The target is acetolactate synthase from Rhodobacterales, or possibly one domain of it.

Target sequence: MVPVPSGQHVELTEVLLDDTPGETWARFRFVAPQIARDGGDISYETAIADMDALCRGLILPYLEEYDLDPRRIVISLSDRDVPFGAADPDATQFFEAYRPNAADCIWEEF

Starting nanobody, numbered sequentially along the chain as shown: EVQLVESGGGLVQAGGSLRLSCAASGRTLSTLIFGWFRQAPGKERTFVARIYWAEGYTYYADSVKGRFTISRDNAKNTVYLQMNSLKPEDTAIYYCAAVEAPLVSPDYAYWGQGTQVTVSS

The two are predicted to dock like this:
């Protein structure tokens, strides 16, 4: 369980290094059951704040520890375990992207 | 393959309103995130608003929050941007864009051709 401002359950399930764009993106994939649109009690706005905190509090230290230097960070939260790249219409999934800047995550508006 | 066609742009006086439409075709929309972006002359394209097609969740840039509303009509496969209390600084080409939620990228994969909005003082 990873601490986030909302206190919801969040687990890191996968870290992928993706070189497809011609630069390295680090995809950090989490399961957060409480974001589910059916029965979940975490709003989209709250989940955005949690993802911002994950970027600064977990992901930047992770990148430093493993000496990784991606151009972009992509965070996904899913209410259930969905394989990367798979479409699951029943799953609730939220995504945010950031550019790492030494000690901060610069939000990439999309 | 998604095709996006914007409409509804035009000239409007400050304080006025416009409604932009983005008609989407070519595939099922349920896994897409749609965004509105705008680009003023000589400036970088900037985010305005986004909507998750399936869930209907929305998010707005601070500069438009409270004035603009993004929505969608499932039956018409159309995303809207209702722009109220328009200001001269809202003058720009407005673009509709879409991306696959499971393979999210800060660079939207599909883009319309844009529609000009001009707000006179």
């Amino acid at each position: 369980m990873v601490p986030v401002p909302s206190g919801q359950h969040v687990e890191l399930t996968e870290v992928l290094l993706d070189d497809t764009p011609g630069e390295t993106w680090a995809r950090f994939r989490f399961v957060a059951p409480q974001i589910a649109r059916d029965g979940g009690d975490i709003s989209y706005e709250t989940a955005i704040a949690d993802m911002d905190a994950l970027c600064r509090g977990l992901i930047l230290p992770y990148l430093e520890e493993y000496d990784l230097d991606p151009r972009r960070i992509v965070i996904s939260l899913s209410d259930r375990d969905v394989p990367f790249g798979a479409a699951d219409p029943d799953a609730t999934q939220f995504f945010e992207a950031y550019r790492p800047n030494a000690a901060d995550c610069i939000w990439e508006e999309f | 393959e998604v095709q996006l066609v914007e409409s509804g742009g035009g000239l409007v006086q400050a304080g006025g309103s416009l409604r932009l439409s983005c008609a989407a075709s070519g595939r099922t929309l349920s896994t897409l995130i749609f965004g509105w972006f705008r680009q003023a002359p000589g400036k970088e394209r900037t985010f305005v608003a986004r909507i998750y097609w399936a869930e209907g969740y929305t998010y707005y840039a601070d500069s438009v929050k409270g004035r603009f509303t993004i929505s969608r009509d499932n039956a018409k496969n159309t995303v809207y941007l209702q722009m109220n209390s328009l200001k001269p600084e809202d003058t720009a080409i407005y673009y509709c864009a879409a991306v696959e939620a499971p393979l999210v990228s800060p660079d939207y994969a599909y883009w319309g051709q844009g529609t000009q909005v001009t707000v006179s003082s």

Nothing here is measured: the structures are computed models, and each reported effect rests on how a structure prediction model rates the interface.

What happens if Y59E replaces a large aromatic side chain in CDR2 with a shorter, acidic one?

Result: The candidate ranks lower than the starting design, which stays as the reference. In the reference, the binder's Y59 lies against the target's I48 and W107, a greasy pair. The model finds no reliable placement for E59. A likely reason is that a negative charge is a poor substitute for an aromatic ring beside two hydrophobic side chains.

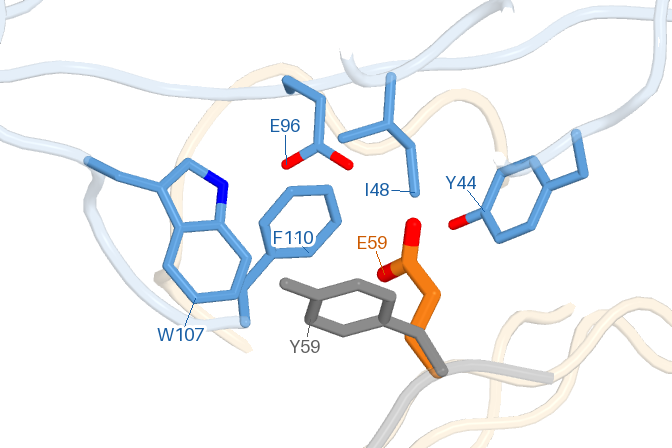
Y59E, with the old side chain in gray, the new one in orange and the target's Y44, I48, E96, W107 and F110 in blue; the variant is laid onto the earlier design's pose. Here and below, any dashes link polar atoms that lie close in one sampled model; the text counts only contacts that most of the models share.

What do three swaps do together: E55G in CDR2, which removes a charged side chain, and L103F/V104I in CDR3, which enlarge two hydrophobic ones?

Result: This candidate comes out ahead in the prediction and becomes the new reference. There is a cost: the binder's E55 forms a salt bridge with the target's R37, and G55 hardly meets that residue. In CDR3, F103 now rests on the target's G85, where L103 made only slight contact. I104 keeps V104's backbone hydrogen bond to R27 and its contact with F95, and adds F110. The extra hydrophobic surface may outweigh the lost salt bridge, but the three swaps are not tested separately.

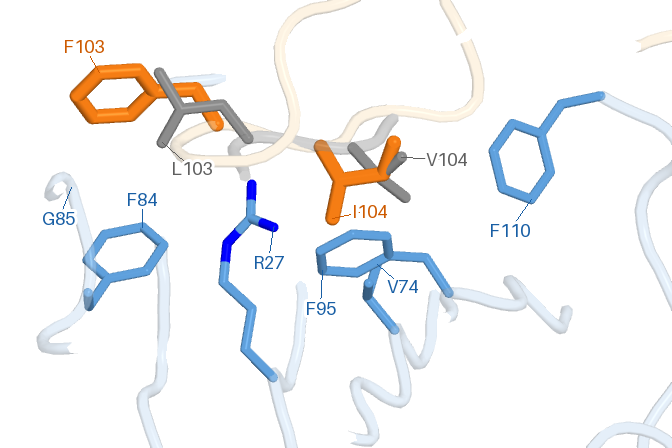
L103F and V104I in CDR3, shown with the target's R27, V74, F84, G85, F95 and F110.

What changes with P102D, which puts an acidic side chain in place of a rigid, nonpolar one in CDR3?

Result: Predicted affinity is higher, and D102 is carried forward in the new reference. P102 sits against the target's G85, A86 and A87. D102 instead forms a salt bridge with R29, makes a backbone hydrogen bond to R27, and touches F84 and F95. The binding pose shifts too, bringing the binder's I33 and V99 onto the target's F110. Opposite charges meeting at R29 are a plausible source of the gain, though the shift in pose may share the credit.

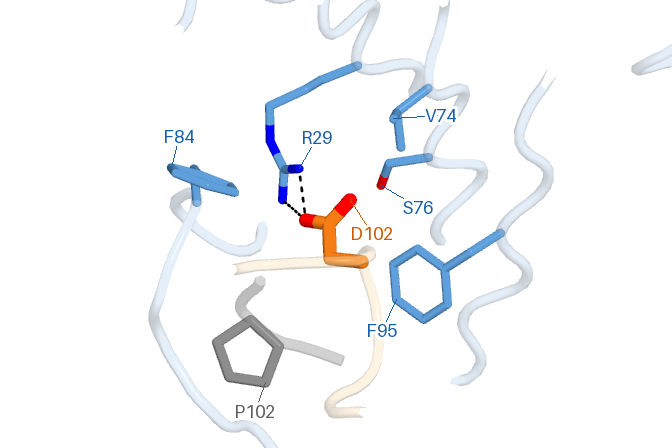
P102D, with the old binder laid onto the new pose, and the target's R29, V74, S76, F84 and F95.

How does V99N, a change from a hydrophobic to a polar side chain in CDR3, affect the design?

Result: The swap is expected to make a weaker binder, so the reference keeps V99. That valine lies against the target's F110, whereas N99 has no lasting contact with the target. The pose moves as well: the binder's I33 also leaves F110, while F47 moves from W107 onto F110. Polar asparagine is probably less at home than valine beside a phenylalanine.

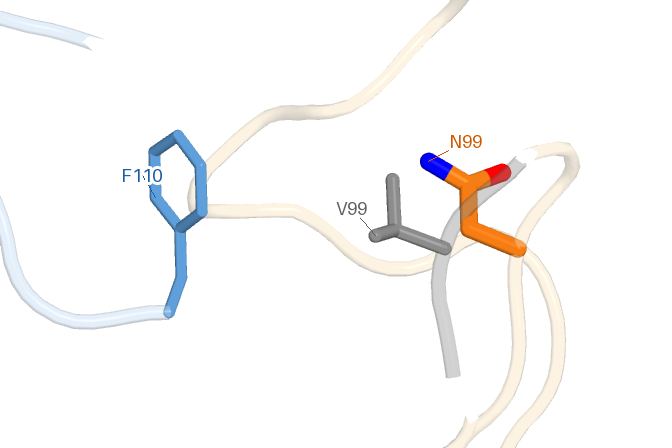
V99N in CDR3, drawn with the target's F110.

What if D102S keeps CDR3 polar at this position but removes the negative charge?

Result: The candidate ranks below the reference, and D102 stays. The salt bridge to the target's R29 disappears, along with the backbone hydrogen bond to R27 and the contacts with F84 and F95. S102 gains one hydrogen bond, from its side chain to the backbone of A86. The pose shifts, and the binder's I33 and V99 both leave F110. Serine is polar but uncharged, so it cannot replace the charge pairing with R29, which probably contributes to the drop.

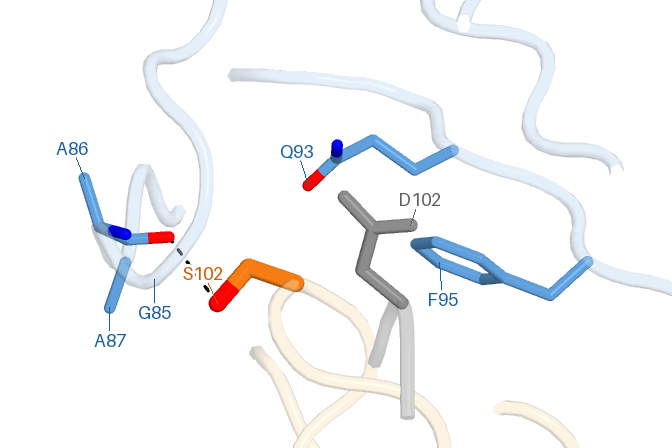
D102S, with the old binder laid onto the new pose, and the target's G85, A86, A87, Q93 and F95.

What is the combined effect of R50P/Y59T in CDR2 and P106I in CDR3?

Result: Predicted affinity is far lower, and none of the three swaps is kept. In the reference, the binder's R50 pairs with the target's E96 and hydrogen-bonds to Y44, Y59 covers I48 and W107, and P106 touches P21. The model places none of the replacements with confidence. Proline cannot supply arginine's positive charge, and threonine has no aromatic ring, so both CDR2 losses are plausible contributors. The result does not divide the blame among the three.

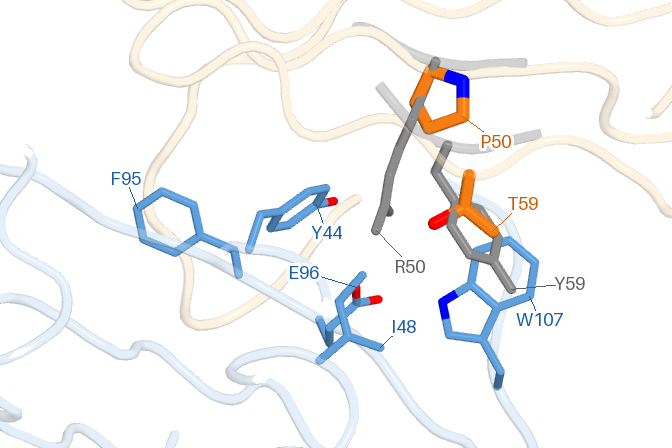
R50P and Y59T, with the variant laid onto the earlier design's pose, and the target's Y44, I48, F95, E96 and W107.

What follows from A101D/D102P/I104E, which rearranges charged and nonpolar side chains within CDR3?

Result: This candidate comes out behind in the prediction, leaving the reference unchanged. D101 loses A101's contact with the target's F95. P102 touches F95 and F110 but gives up the salt bridge with R29. E104 makes a backbone hydrogen bond to R27, yet no longer covers F84 as I104 does. The pose also shifts, and the binder's F37 leaves F110. Moving the negative charge away from position 102 may be unhelpful, but the swaps cannot be judged one by one.

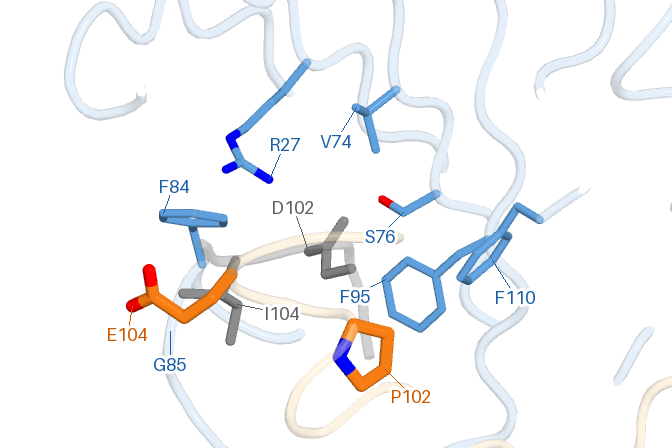
D102P and I104E, shown with the target's R27, V74, S76, F84, G85, F95 and F110.

How much does Y52F matter, given that it keeps the aromatic ring in CDR2 and removes only the hydroxyl group?

Result: It ranks lower, and Y52 remains in the reference. Both side chains rest on the target's Y44, F94 and F95. The listed difference is a hydrogen bond from the Y52 side chain to the backbone of F95, which F52 cannot make. Since the packing is otherwise retained, losing that bond is the likeliest explanation.

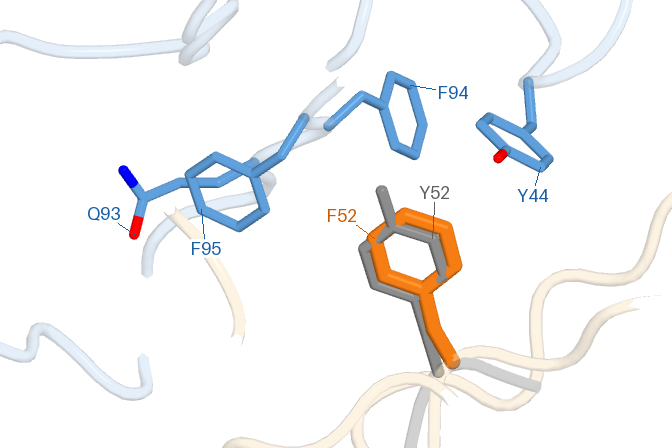
Y52F in CDR2, with the target's Y44, Q93, F94 and F95.

What do Y52R in CDR2 and D102E/P106R in CDR3 do as a set, with two new positive charges and a longer acid?

Result: The set is expected to be a much weaker binder, and the reference stands. No replacement has a trustworthy placement. At risk are the contacts of the binder's Y52 with the target's Y44, F94 and F95, the link from D102 to R29, and the touch of P106 on P21. Replacing an aromatic ring with a charged chain at position 52 is a plausible problem, but the test cannot separate it from the other two swaps.

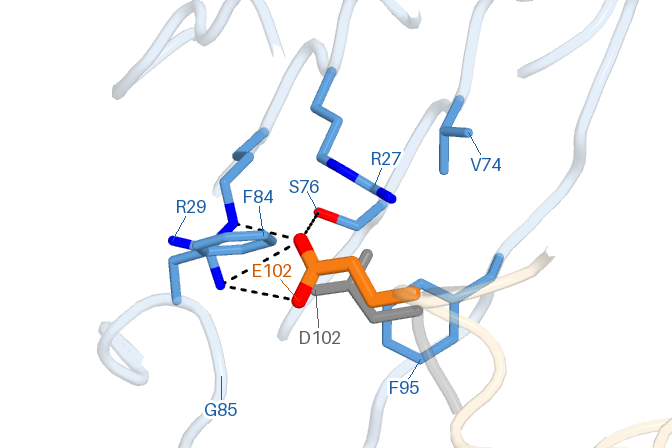
D102E in CDR3, with the target's R27, R29, V74, S76, F84, G85 and F95.

What does V99K do when it exchanges a compact hydrophobic side chain in CDR3 for a long, positively charged one?

Result: Predicted affinity falls far below that of the reference, which keeps V99. The binder's valine sits against the target's F110, while K99 only grazes it. Elsewhere, I33 leaves F110, F47 leaves W107, and D102 loses its salt bridge with R29. A charged lysine is probably a poor match for the hydrophobic surface of F110, and the damage reaches beyond the swapped position.

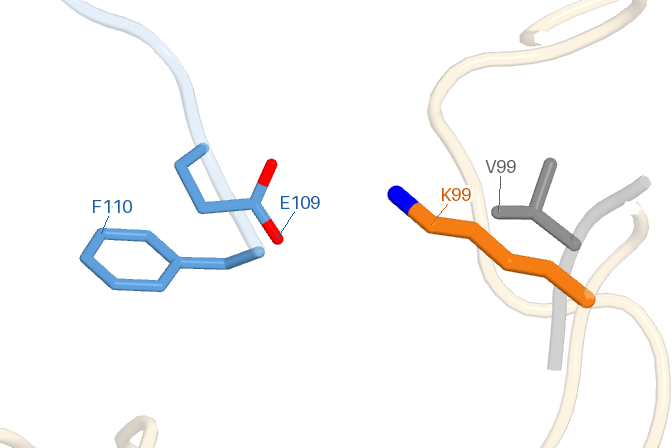
V99K in CDR3, with the target's E109 and F110.

What is the outcome of I33Q in CDR1, Y57F in CDR2 and D102K in CDR3 when they are made together?

Result: The candidate ranks far lower, and all three original residues stay. In the reference, I33 covers the target's F110, Y57 lies against Y44 and F94, and D102 pairs with R29. None of the new side chains is placed reliably. K102 would bring a positive charge towards the positively charged R29, so repulsion is a reasonable suspicion, though the other swaps may also contribute.

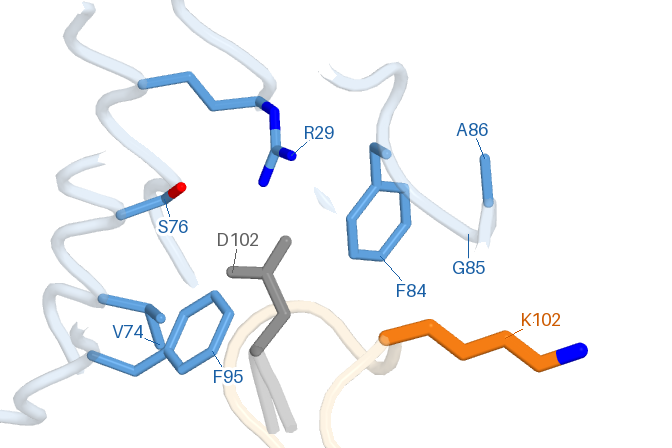
D102K, with the variant laid onto the earlier design's pose, and the target's R29, V74, S76, F84, G85, A86 and F95.

What does A101Y/D102L/F103Y do by adding bulk, removing a charge and adding a hydroxyl group along CDR3?

Result: It comes out behind the reference, so none of these swaps moves forward. Y101 gains the target's Q93 while keeping F95, and L102 settles on A86 and A87 but loses the salt bridge with R29. Y103 retains a backbone hydrogen bond to R27, yet loses F103's packing on V74, F95, E96, A97 and F110. The pose shifts as well. The new contacts evidently do not compensate in the prediction, but no single swap can be held responsible.

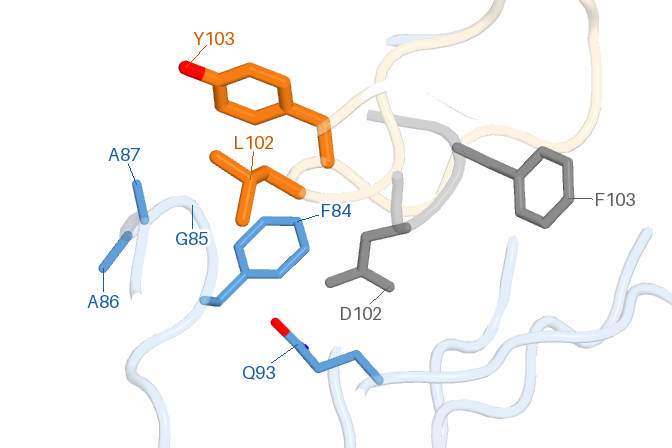
D102L and F103Y, with the old binder laid onto the new pose, and the target's F84, G85, A86, A87 and Q93.

Can Y52V, a small hydrophobic side chain, stand in for the tyrosine in CDR2?

Result: The model expects a far weaker binder, and Y52 stays in place. The reference tyrosine covers the target's Y44, F94 and F95 and hydrogen-bonds to the backbone of F95. V52 has no dependable placement. Valine lacks both the aromatic ring and the hydroxyl group, which probably explains why it falls further than Y52F, where the ring remains.

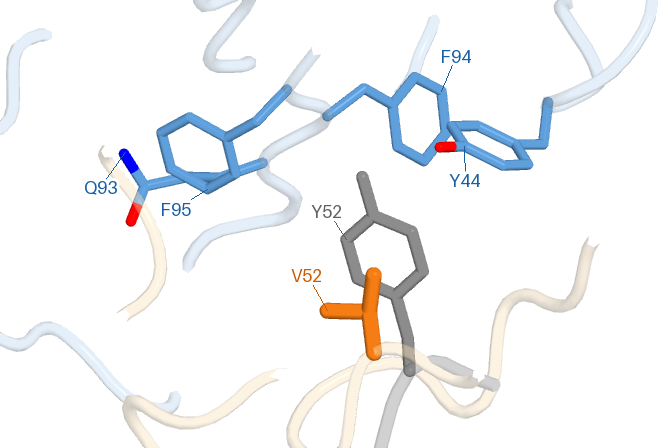
Y52V in CDR2, with the target's Y44, Q93, F94 and F95.

What does Y57L do, keeping a hydrophobic side chain in CDR2 but giving up its aromatic ring?

Result: This one ranks far below the reference, which therefore retains Y57. The tyrosine lies against the target's Y44 and F94, both aromatic. L57 cannot be placed with confidence. Because leucine is also hydrophobic, the result suggests that greasiness alone is not enough here and that the flat ring matters.

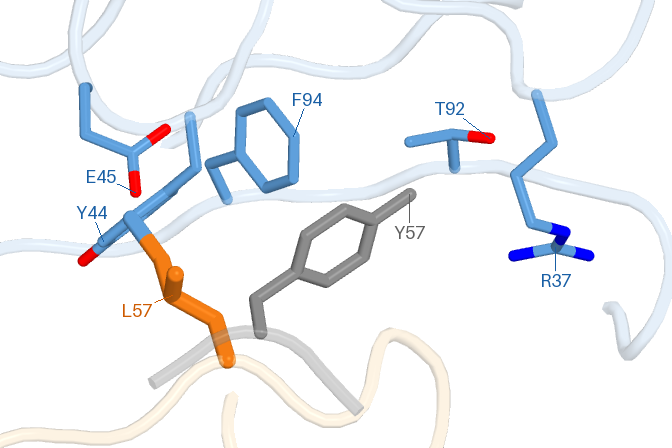
Y57L in CDR2, with the target's R37, Y44, E45, T92 and F94.

What comes of R50N in CDR2 with D102T/F103M in CDR3, which removes two charges and an aromatic ring?

Result: Predicted affinity is much lower, and the reference is unchanged. The binder's R50 pairs with the target's E96, D102 pairs with R29, and F103 covers a broad patch including V74, F95 and F110. The replacements have no reliable placement. Neither N50 nor T102 carries a charge, so losing both salt bridges is a likely factor, with the share due to F103M unknown.

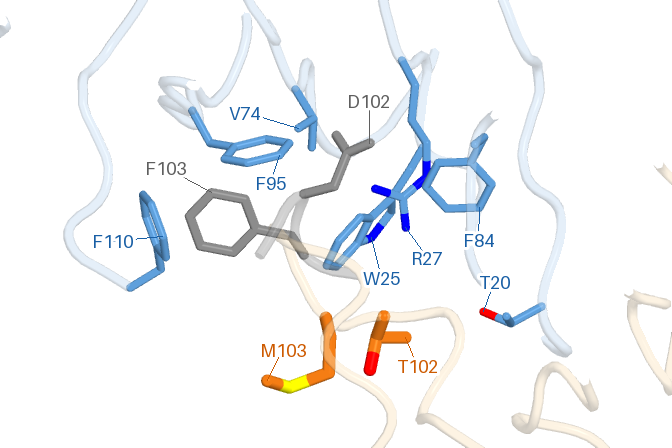
D102T and F103M, with the target's T20, W25, R27, V74, F84, F95 and F110.

What if R50G/Y57H in CDR2 is combined with D102E in CDR3, which keeps the acid but lengthens it?

Result: The combination comes out far behind, and nothing is carried forward. The model is unsure where any of the three new side chains goes. G50 has no side chain with which to pair with the target's E96 or reach Y44, a probable weakness. Y57H also changes the residue facing Y44 and F94, so the result says little about E102 itself.

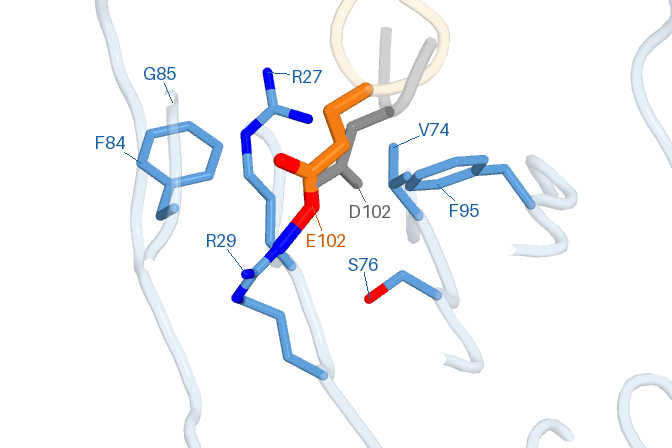
D102E in CDR3, with the target's R27, R29, V74, S76, F84, G85 and F95.

What does Y108S do when a bulky aromatic side chain near the end of CDR3 becomes a small polar one?

Result: The candidate ranks far higher and becomes the new reference. In the previous reference, Y108 has no lasting contact with the target, and S108 only brushes W25. Around it, the binder's F47 gains F110, and F103 gains P21 and W25 while losing V74 and its backbone hydrogen bond to R27. Removing unused bulk may let the neighbors settle better, but these contacts do not fully explain so large a gain.

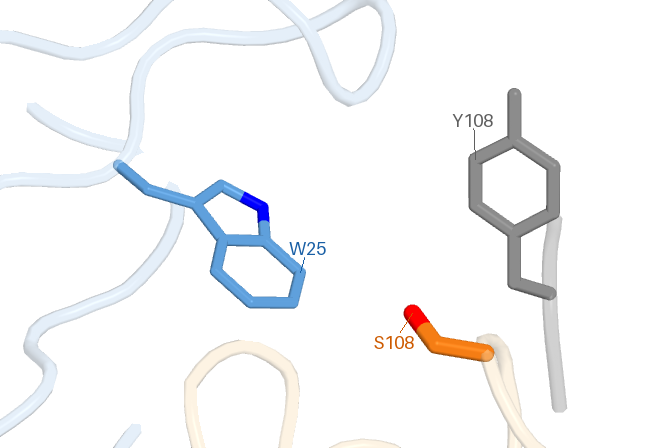
Y108S, with the old binder laid onto the new pose, and the target's W25.

What do A54S in CDR2 and D102P/S108A in CDR3 do together, all of them modest in size?

Result: The prediction shows essentially no change, so the reference is kept. S54 just reaches the target's R37, and A108 loses the faint touch on W25. P102 gives up the salt bridge with R29 but keeps the backbone hydrogen bond to R27 and gains F95. That retained bond and new contact may offset the missing charge pair, although the other swaps could also mask a loss.

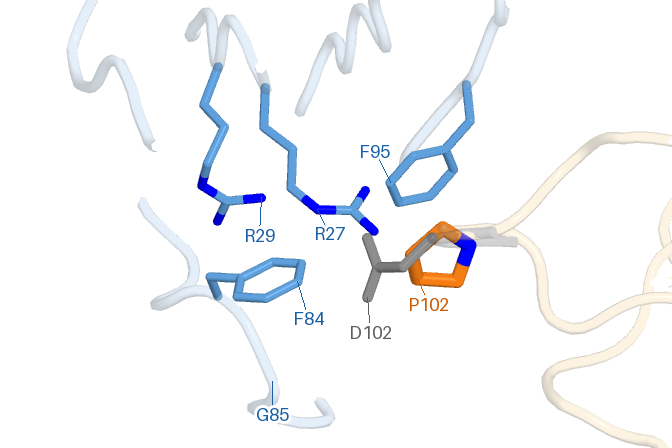
D102P in CDR3, with the target's R27, R29, F84, G85 and F95.

The best design overall carries E55G/L103F/V104I, P102D and Y108S, and is predicted to be a far stronger binder than the starting design: EVQLVESGGGLVQAGGSLRLSCAASGRTLSTLIFGWFRQAPGKERTFVARIYWAGGYTYYADSVKGRFTISRDNAKNTVYLQMNSLKPEDTAIYYCAAVEADFISPDSAYWGQGTQVTVSS

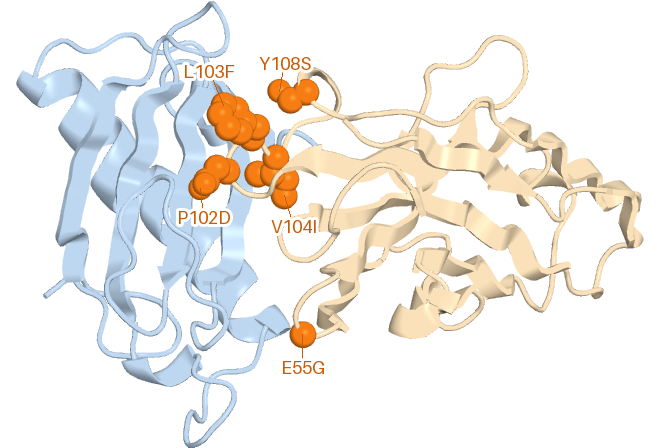
The whole complex, with the target in pale blue, the binder in pale orange and the side chains that differ from the start as orange spheres.

What does this target want from a binder? The predictions favor an aromatic CDR2 surface. Position 52 does best as tyrosine, whose ring covers Y44 and F94 and whose hydroxyl group serves the backbone of F95; phenylalanine is a smaller loss than valine. Position 57 also favors tyrosine over leucine, and position 59 favors tyrosine over an acid beside I48 and W107. Arginine at position 50 suits E96, although its replacements are tested only in combinations.

F110 calls for hydrophobic neighbors. Valine at position 99 is preferred to asparagine and, more strongly, to lysine, while I33 and I104 appear to help in the same region. At position 102, aspartate suits R29 and beats serine directly. It also beats proline in an earlier pose, but a later combination containing proline ranks about level, so the acid is useful rather than clearly essential. At position 108, small serine is strongly favored over tyrosine, and alanine may serve as well.

The swaps to avoid are charged or polar ones facing F110, loss of the CDR2 rings, and bulk at position 108 that earns no contact. Where swaps were made only together, as at positions 101, 103 and 106, the lesson remains tentative.